Interviewer: The starting design is a nanobody against a DUF4351 domain-containing protein from Synechococcales.

The target sequence is MVIASIPREEIRHTRAVQDWLAESRQLNRRCGPLSETTTAQIQALPLEQLEALADALLDFHGPADLATWLAANA

The nanobody starts as QVKLEESGGGLVQAGRSLRLSCAASEHIAGNYVLGWFRQAPGKERESVAVIEGDSGSTSYADSVKGRFTISRDNAKKTLYLQMNSLKPEDTAVYYCAAIDLDDLLNVSWGQGTQVTVSS

This is the structural model for those sequences.
């Protein structure tokens, strides 16, 4: 069996997306679901921004906080 | 497509006040966030103050809370930032923005207005 070489950045990016999705459920309960367009935009972020978003998400109270963060950081 | 134009920037002594204005080319209704952002030389852009269109809910950066107040006048299609007790660290280019909550890549930015706070 050949262990496929997956770039470490891709593995960390996939992990960060999954972590963000797990944490975003709290936001959806408070604020309603994100659009498909918004979700795709977030999944396309570079790893550093995705990790920063996951940390910032803990302090969001609604979709305006997400929009504001993206305008400043993305 | 809305166009935004900032005004009211300038040179001011620390401890003084300025009011920034942002005029919109058309009424902004629906699912938007309006806000002020700033960028100092060599630093990343940061949010300063935002107001949500439907609820009117406001949010401020910790560094400006109690000193800055965001407001709007829908009849005049104008967003304001009242900046009191200005400090040298408030020196930056200030930008007005309208963010479409249904398409977060769809942000309308103004051209920016320079605020310089001298000691």
């Amino acid at each position: 069996m050949v262990i496929a070489s997956i770039p470490r950045e891709e593995i960390r990016h996939t992990r960060a997306v999954q972590d963000w999705l797990a944490e975003s459920r709290q936001l959806n309960r408070r604020c309603g679901p994100l659009s498909e367009t918004t979700t795709a935009q977030i999944q396309a972020l570079p790893l550093e921004q995705l990790e920063a978003l996951a940390d910032a998400l803990l302090d969001f109270h609604g979709p305006a906080d997400l929009a504001t963060w993206l305008a400043a950081n993305a | 497509q809305v166009k935004l134009e900032e005004s009211g920037g300038g040179l001011v002594q620390a401890g003084r006040s300025l009011r920034l204005s942002c005029a919109a080319s058309e009424h902004i209704a629906g699912n938007y966030v309006l806000g002020w952002f700033r960028q100092a030389p060599g630093k990343e852009r940061e949010s300063v103050a935002v107001i949500e269109g439907d609820s009117g809910s406001t949010s401020y950066a910790d560094s400006v809370k109690g000193r800055f107040t965001i407001s709007r006048d829908n009849a005049k299609k104008t967003l304001y930032l009242q900046m009191n007790s200005l400090k040298p660290e408030d020196t930056a280019v200030y930008y007005c923005a309208a963010i479409d909550l249904d398409d977060l890549l769809n942000v309308s930015w103004g051209q920016g207005t320079q605020v310089t706070v001298s000691s």

How does it sit?

Designer: Numbering each chain sequentially, without an antibody scheme, the binder's F37, V50 and W109 in the framework, V33 in CDR1 and I99 in CDR3 cover the target helix running from A64 to A72. Binder R45 hydrogen-bonds to the backbone of target A71. In CDR3, L104 rests against target T38, L66, A67 and L70, and L105 against Q41. All structures and outcomes here are computed predictions, not measurements.

Interviewer: Does the L104A+L105M variant lose affinity?

Designer: No, it gains a great deal of predicted affinity and becomes the best design so far. A104 gives up target L66, A67 and L70, but its backbone hydrogen-bonds to T38 and Q41. M105 adds a backbone bond to Q41 and reaches L45 and A74. The backbones of binder L101 and D102 also bond to target T38 and S35, respectively. The loop seems to settle more snugly, though neither mutation can be credited alone.

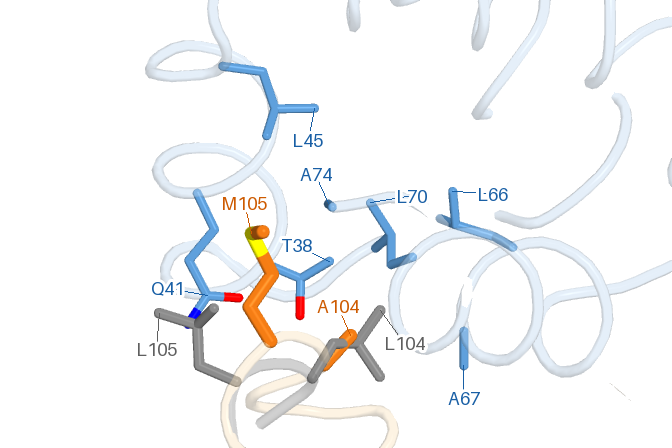
L104A+L105M near target T38, Q41, L45 and A74, with old side chains gray, new ones orange and target residues blue. In every panel, a dashed line is a polar contact in that particular model; some don't hold up in repeat predictions, and the text doesn't count them.

Interviewer: Is binding enhanced by then making A104M?

Designer: Yes, predicted binding is enhanced, and this is carried forward. Methionine keeps the backbone bond to target T38 and spreads over P63, L66, A67 and L70. Its own bond to Q41 goes, as do binder L101's bond to T38 and packing on P63. Filling this largely nonpolar pocket with a flexible chain probably outweighs those losses.

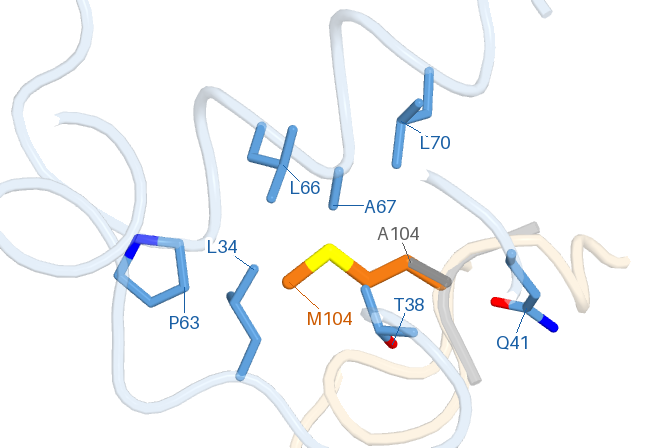
A104M with target T38, P63, L66, A67 and L70.

Interviewer: Is V33L, in CDR1, a gain or a loss?

Designer: A predicted loss. Leucine still meets target A64, but binder V50 leaves T68, and M105 loses L70 and its bond to Q41. The longer side chain may nudge the binder out of position.

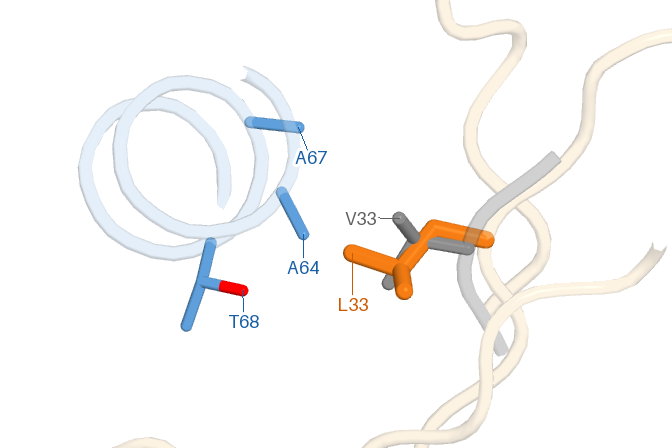
V33L with target A64, A67 and T68.

Interviewer: Should D102K+D103T, in CDR3, bind worse than the best design so far?

Designer: Yes, much worse in the model. The backbone bond from 102 to target S35 disappears, and 103 trades its bond to Q41 for a backbone bond to T38. Binder M105 also loses A74 and its Q41 bond. Either mutation, or the shift toward positive charge, could unsettle the loop.

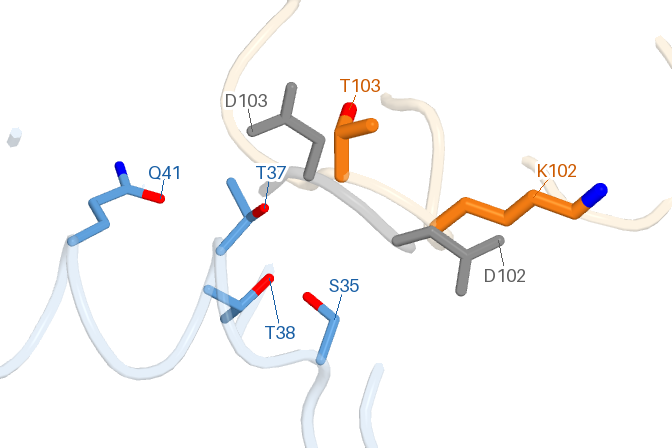
D102K+D103T with target S35, T37, T38 and Q41.

Interviewer: Does M104Y lose affinity?

Designer: Yes, predicted affinity falls sharply. Tyrosine occupies much the same pocket and hydrogen-bonds to the backbone of target P63, but the loop's backbone bonds to S35, T38 and Q41 vanish. The rigid ring probably fits only by displacing the loop.

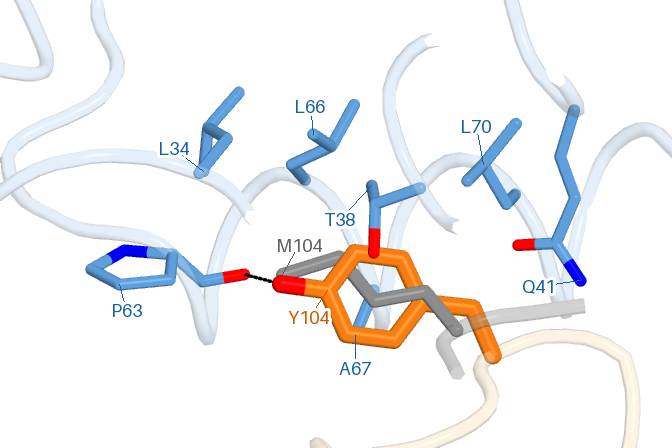
M104Y with target T38, P63, L66, A67 and L70.

Interviewer: Is binding enhanced by M104T+M105R?

Designer: No, it is predicted to be greatly diminished. Threonine hydrogen-bonds to target T38 and Q41 but no longer reaches P63 or L66, while arginine loses L70 and A74. Binder D102 and D103 lose their bonds too. Polar replacements seem a poor exchange for the methionines' packing.

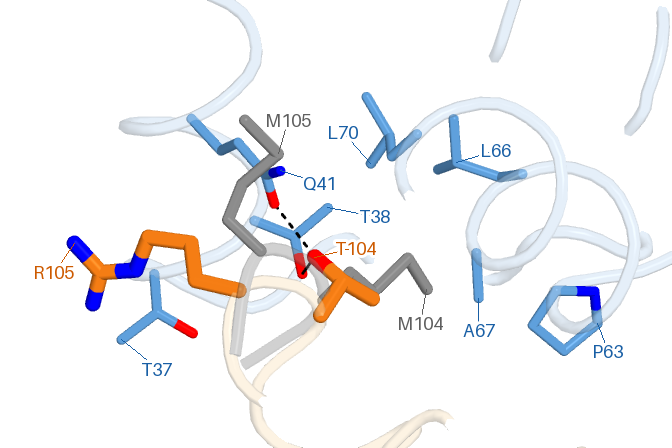
M104T+M105R with target T38, Q41, L66 and L70.

Interviewer: Is D102N+M104F a gain or a loss?

Designer: A loss, by prediction. Phenylalanine touches the same target residues as methionine, but without the backbone bond to T38, and N102 drifts off S35. Binder D103 and M105 lose their bonds to Q41, with M105 swapping L70 for T37. A ring may again disturb the loop, though asparagine could share the blame.

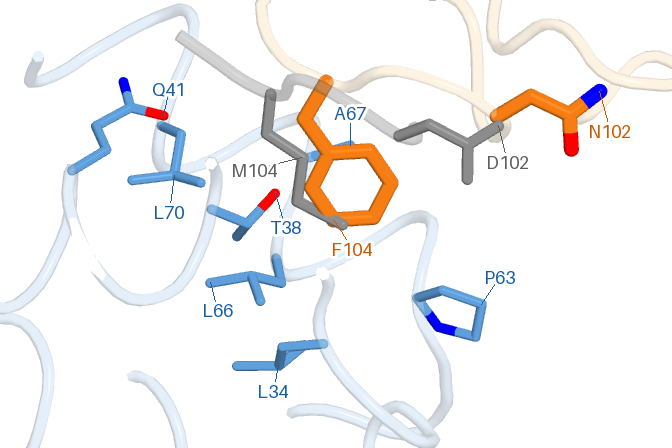
D102N+M104F with target T38, Q41, P63, L66 and L70.

Interviewer: Should V33P+D102Y bind worse than the best design so far?

Designer: Yes, it is expected to be far worse, and no reliable binding arrangement emerges. Proline could distort CDR1 beside target A64, or tyrosine could crowd the loop near S35, but both are guesses.

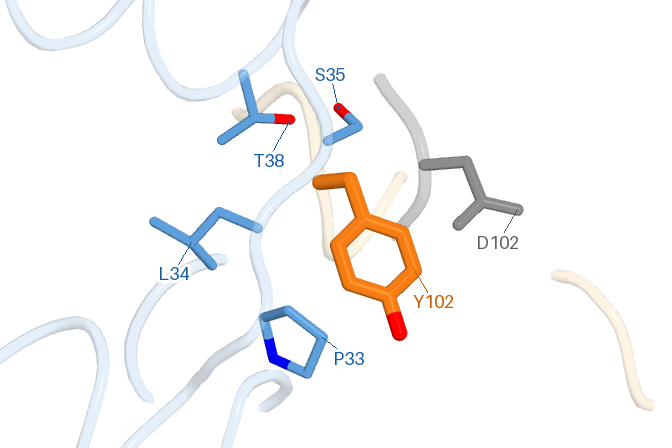
D102Y, overlaid on the earlier design's pose, with the target's P33, L34, S35 and T38.

Interviewer: Does I99W, in CDR3, lose affinity?

Designer: Yes, the predicted loss is large, and the model cannot place the binder with confidence. Isoleucine lies against target A67 and A71. Such small residues let the helix come close, probably leaving no room for tryptophan.

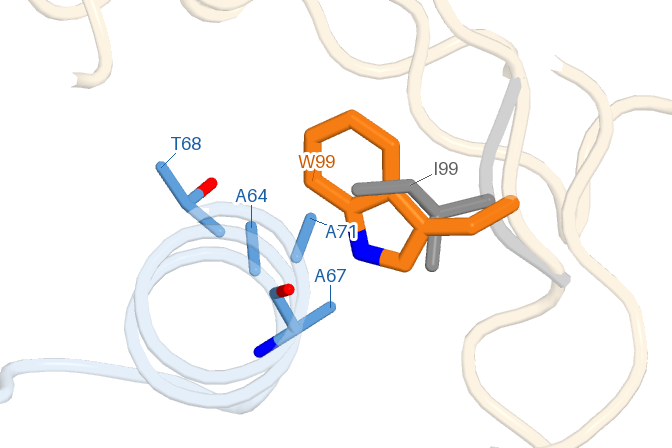
I99W, overlaid on the earlier design's pose, with target A64, A67, T68 and A71.

Interviewer: Is binding enhanced by L101A, in the same loop?

Designer: No, predicted binding is diminished. Leucine only grazes target T38, P63, A64 and A67, and alanine just brushes T38. Although binder V33 picks up A67, the leucine's light cover seems useful, or it may support the loop's shape.

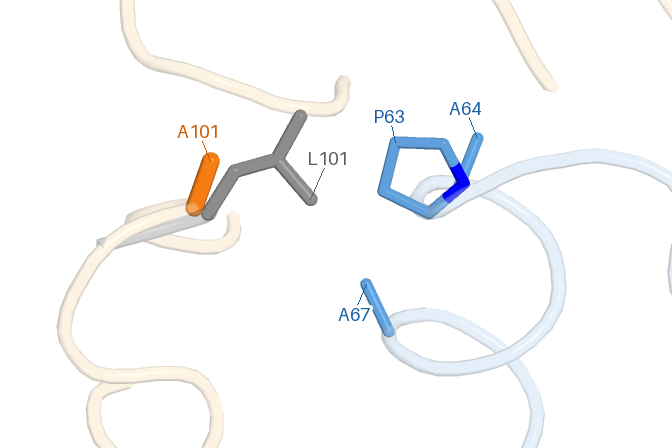
L101A with target P63, A64 and A67.

Interviewer: Is I99L+D103S a gain or a loss?

Designer: A heavy predicted loss, with no trustworthy pose. Leucine branches differently from isoleucine and may fit poorly over target A67 and A71, while serine may fall short of Q41. Their effects can't be separated.

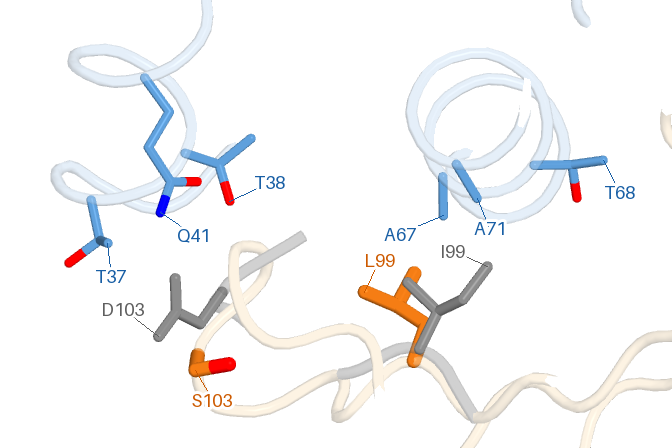
I99L+D103S, overlaid on the earlier design's pose, with target Q41, A67 and A71.

Interviewer: Should D103H bind worse than the best design so far?

Designer: No, it should bind about the same, so aspartate stays. Histidine makes no lasting contact, the loop's bonds to target S35 and Q41 go, and binder M104 stops packing against T38. The contacts don't explain this tolerance, but it suggests aspartate's bond to Q41 is dispensable.

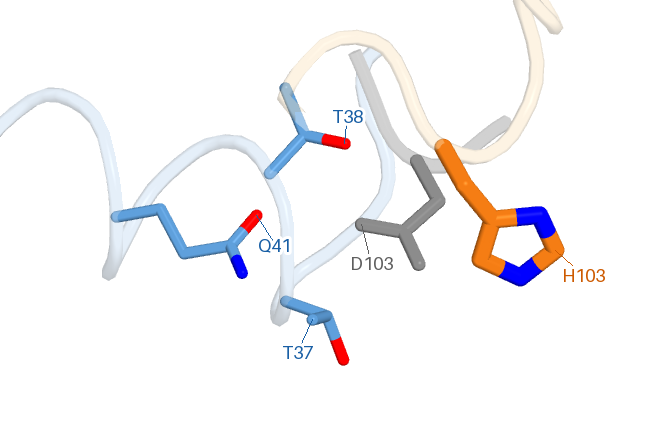
D103H with target T37, T38 and Q41.

Interviewer: Does V33E+D103S lose affinity?

Designer: Yes, a great deal in the prediction, which finds no convincing complex. Glutamate would put a negative charge against target A64 and near D65. That looks unfavorable, but serine at 103 may contribute as well.

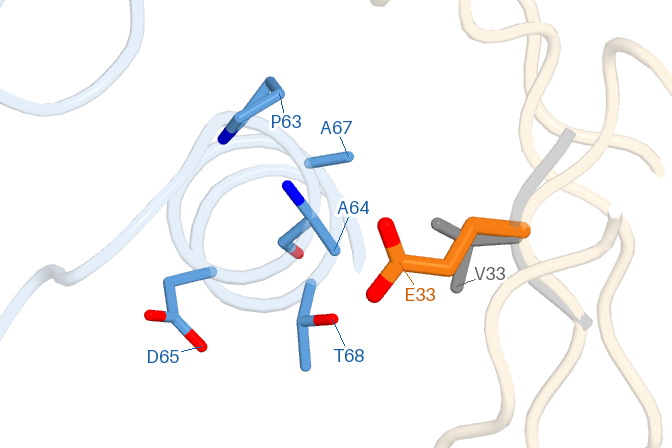
V33E, overlaid on the earlier design's pose, with target A64, D65 and A67.

Interviewer: Is binding enhanced by E52G, in CDR2?

Designer: No, predicted binding is essentially unaltered, and glutamate is kept. It only skims target A64, so removing the side chain apparently costs little.

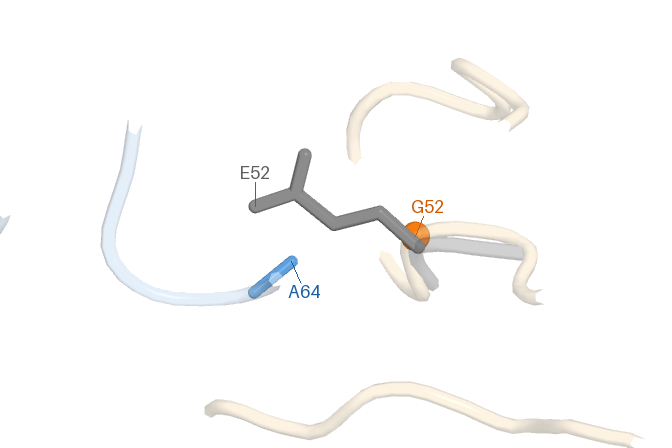
E52G with target A64.

Interviewer: Is M104H a gain or a loss?

Designer: A large computed loss. Histidine leaves the pocket for target T37, binder M105 moves onto L66 and A67, and the loop's bonds to S35, T38 and Q41 break. A polar ring seems ill suited to that greasy recess.

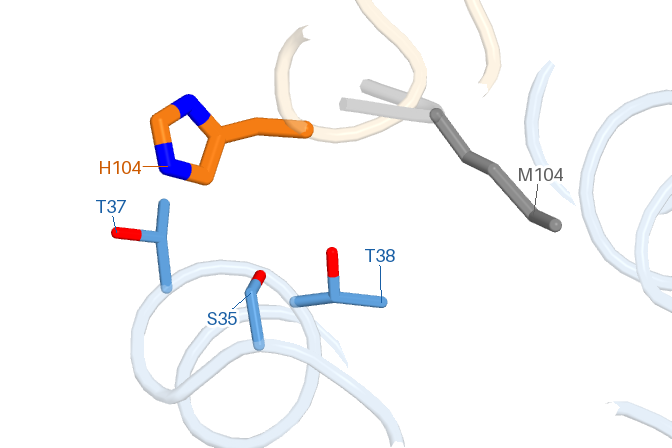
M104H, with the old binder overlaid on the new pose, beside target S35, T37 and T38.

Interviewer: Should I99F+M105Q bind worse than the best design so far?

Designer: Yes, far worse by prediction, and its placement is uncertain. Phenylalanine may crowd target A67 and A71, and glutamine offers a polar amide where methionine meets L70 and A74. Either could be responsible.

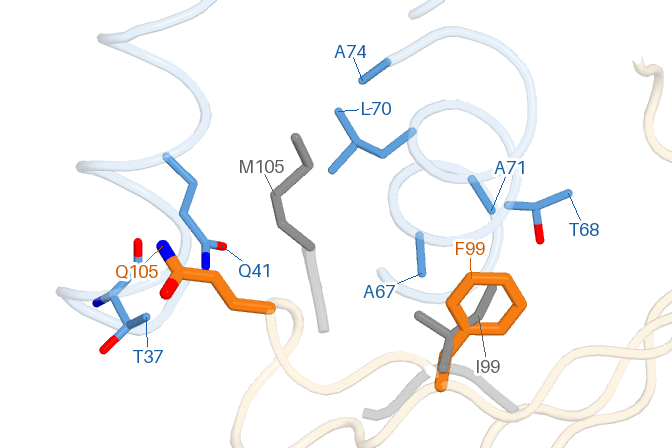
I99F+M105Q, overlaid on the earlier design's pose, with target A67, L70, A71 and A74.

Interviewer: Does D103L lose affinity?

Designer: Yes, modelled affinity drops steeply. Leucine hovers by target S35, T37, T38 and Q41, and both 103 and 105 lose their bonds to Q41. Histidine loses those bonds without penalty, so the likelier problem is a greasy side chain on this polar patch.

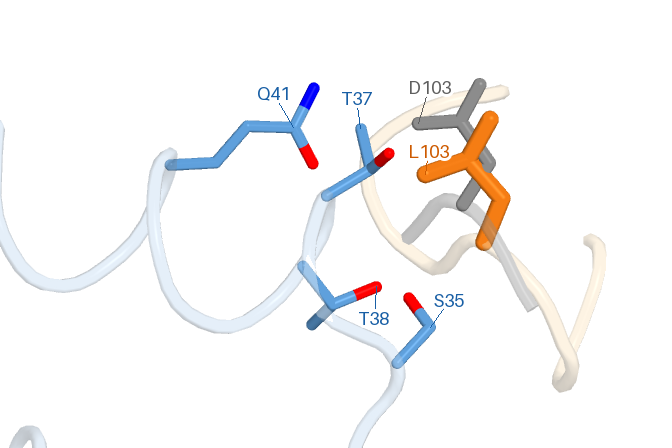
D103L with target S35, T37, T38 and Q41.

Interviewer: Is binding enhanced by A29P+G53L, in CDR1 and CDR2?

Designer: Yes, predicted binding is enhanced, making this the best design so far. Neither position holds a contact with the target before or after, so the interface offers no explanation. Adding proline and removing glycine can both stiffen loops, which might help.

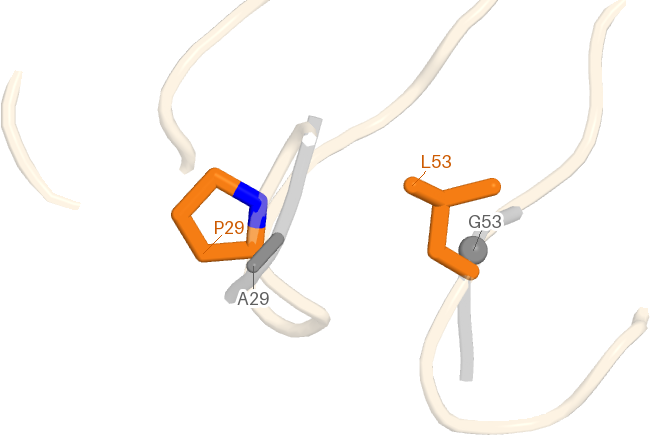
A29P+G53L, with no target residue near enough to draw.

Interviewer: Is G30E+M105L a gain or a loss?

Designer: Seemingly neither in the prediction, so it isn't adopted. Position 30, in CDR1, stays clear of the target. Leucine at 105 gives up target A74 but keeps L70 and the backbone bond to Q41, which appears sufficient.

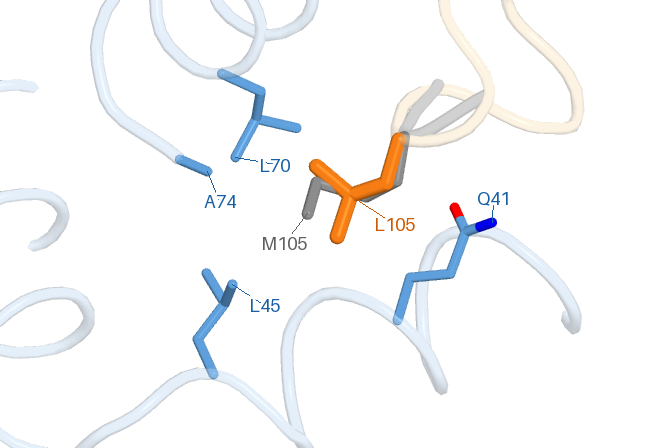
G30E+M105L with target Q41, L45, L70 and A74.

Interviewer: Which design is best overall?

Designer: The one carrying A29P+G53L+L104M+L105M. It is predicted to bind far better than the start, with moderate confidence in its interface.

Its sequence is QVKLEESGGGLVQAGRSLRLSCAASEHIPGNYVLGWFRQAPGKERESVAVIELDSGSTSYADSVKGRFTISRDNAKKTLYLQMNSLKPEDTAVYYCAAIDLDDMMNVSWGQGTQVTVSS

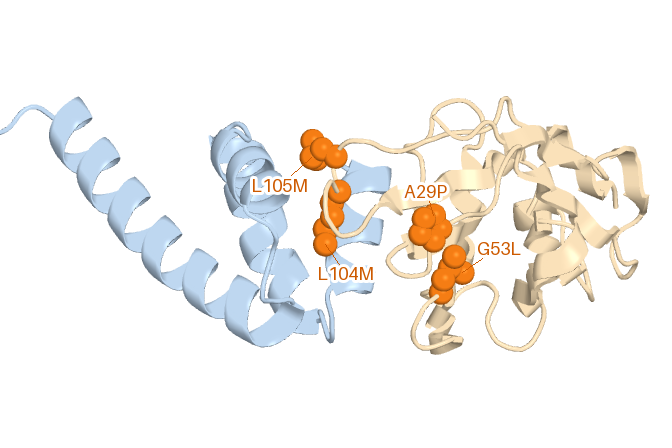
The final complex, with the target pale blue, the binder pale orange and side chains that differ from the start as orange spheres.

Interviewer: What does this target want from a binder?

Designer: The predictions favor close, mostly nonpolar packing on the target helix from A64 to A72. The binder supplies this through compact V33 and I99, alongside F37, V50 and W109, whose necessity is untested. They favor flexible methionine at binder 104, filling the pocket lined by target T38, P63, L66, A67 and L70, with methionine or leucine at 105 and leucine over alanine at 101.

Along the target's polar edge at S35, T38 and Q41, they favor a CDR3 that can make backbone hydrogen bonds, with aspartate at 102 and aspartate or histidine at 103. Proline at 29 and leucine at 53 are favored as a pair. Things to avoid are extra bulk at 33 or 99, rings at 104, leucine at 103 and, less certainly, polar side chains at 105.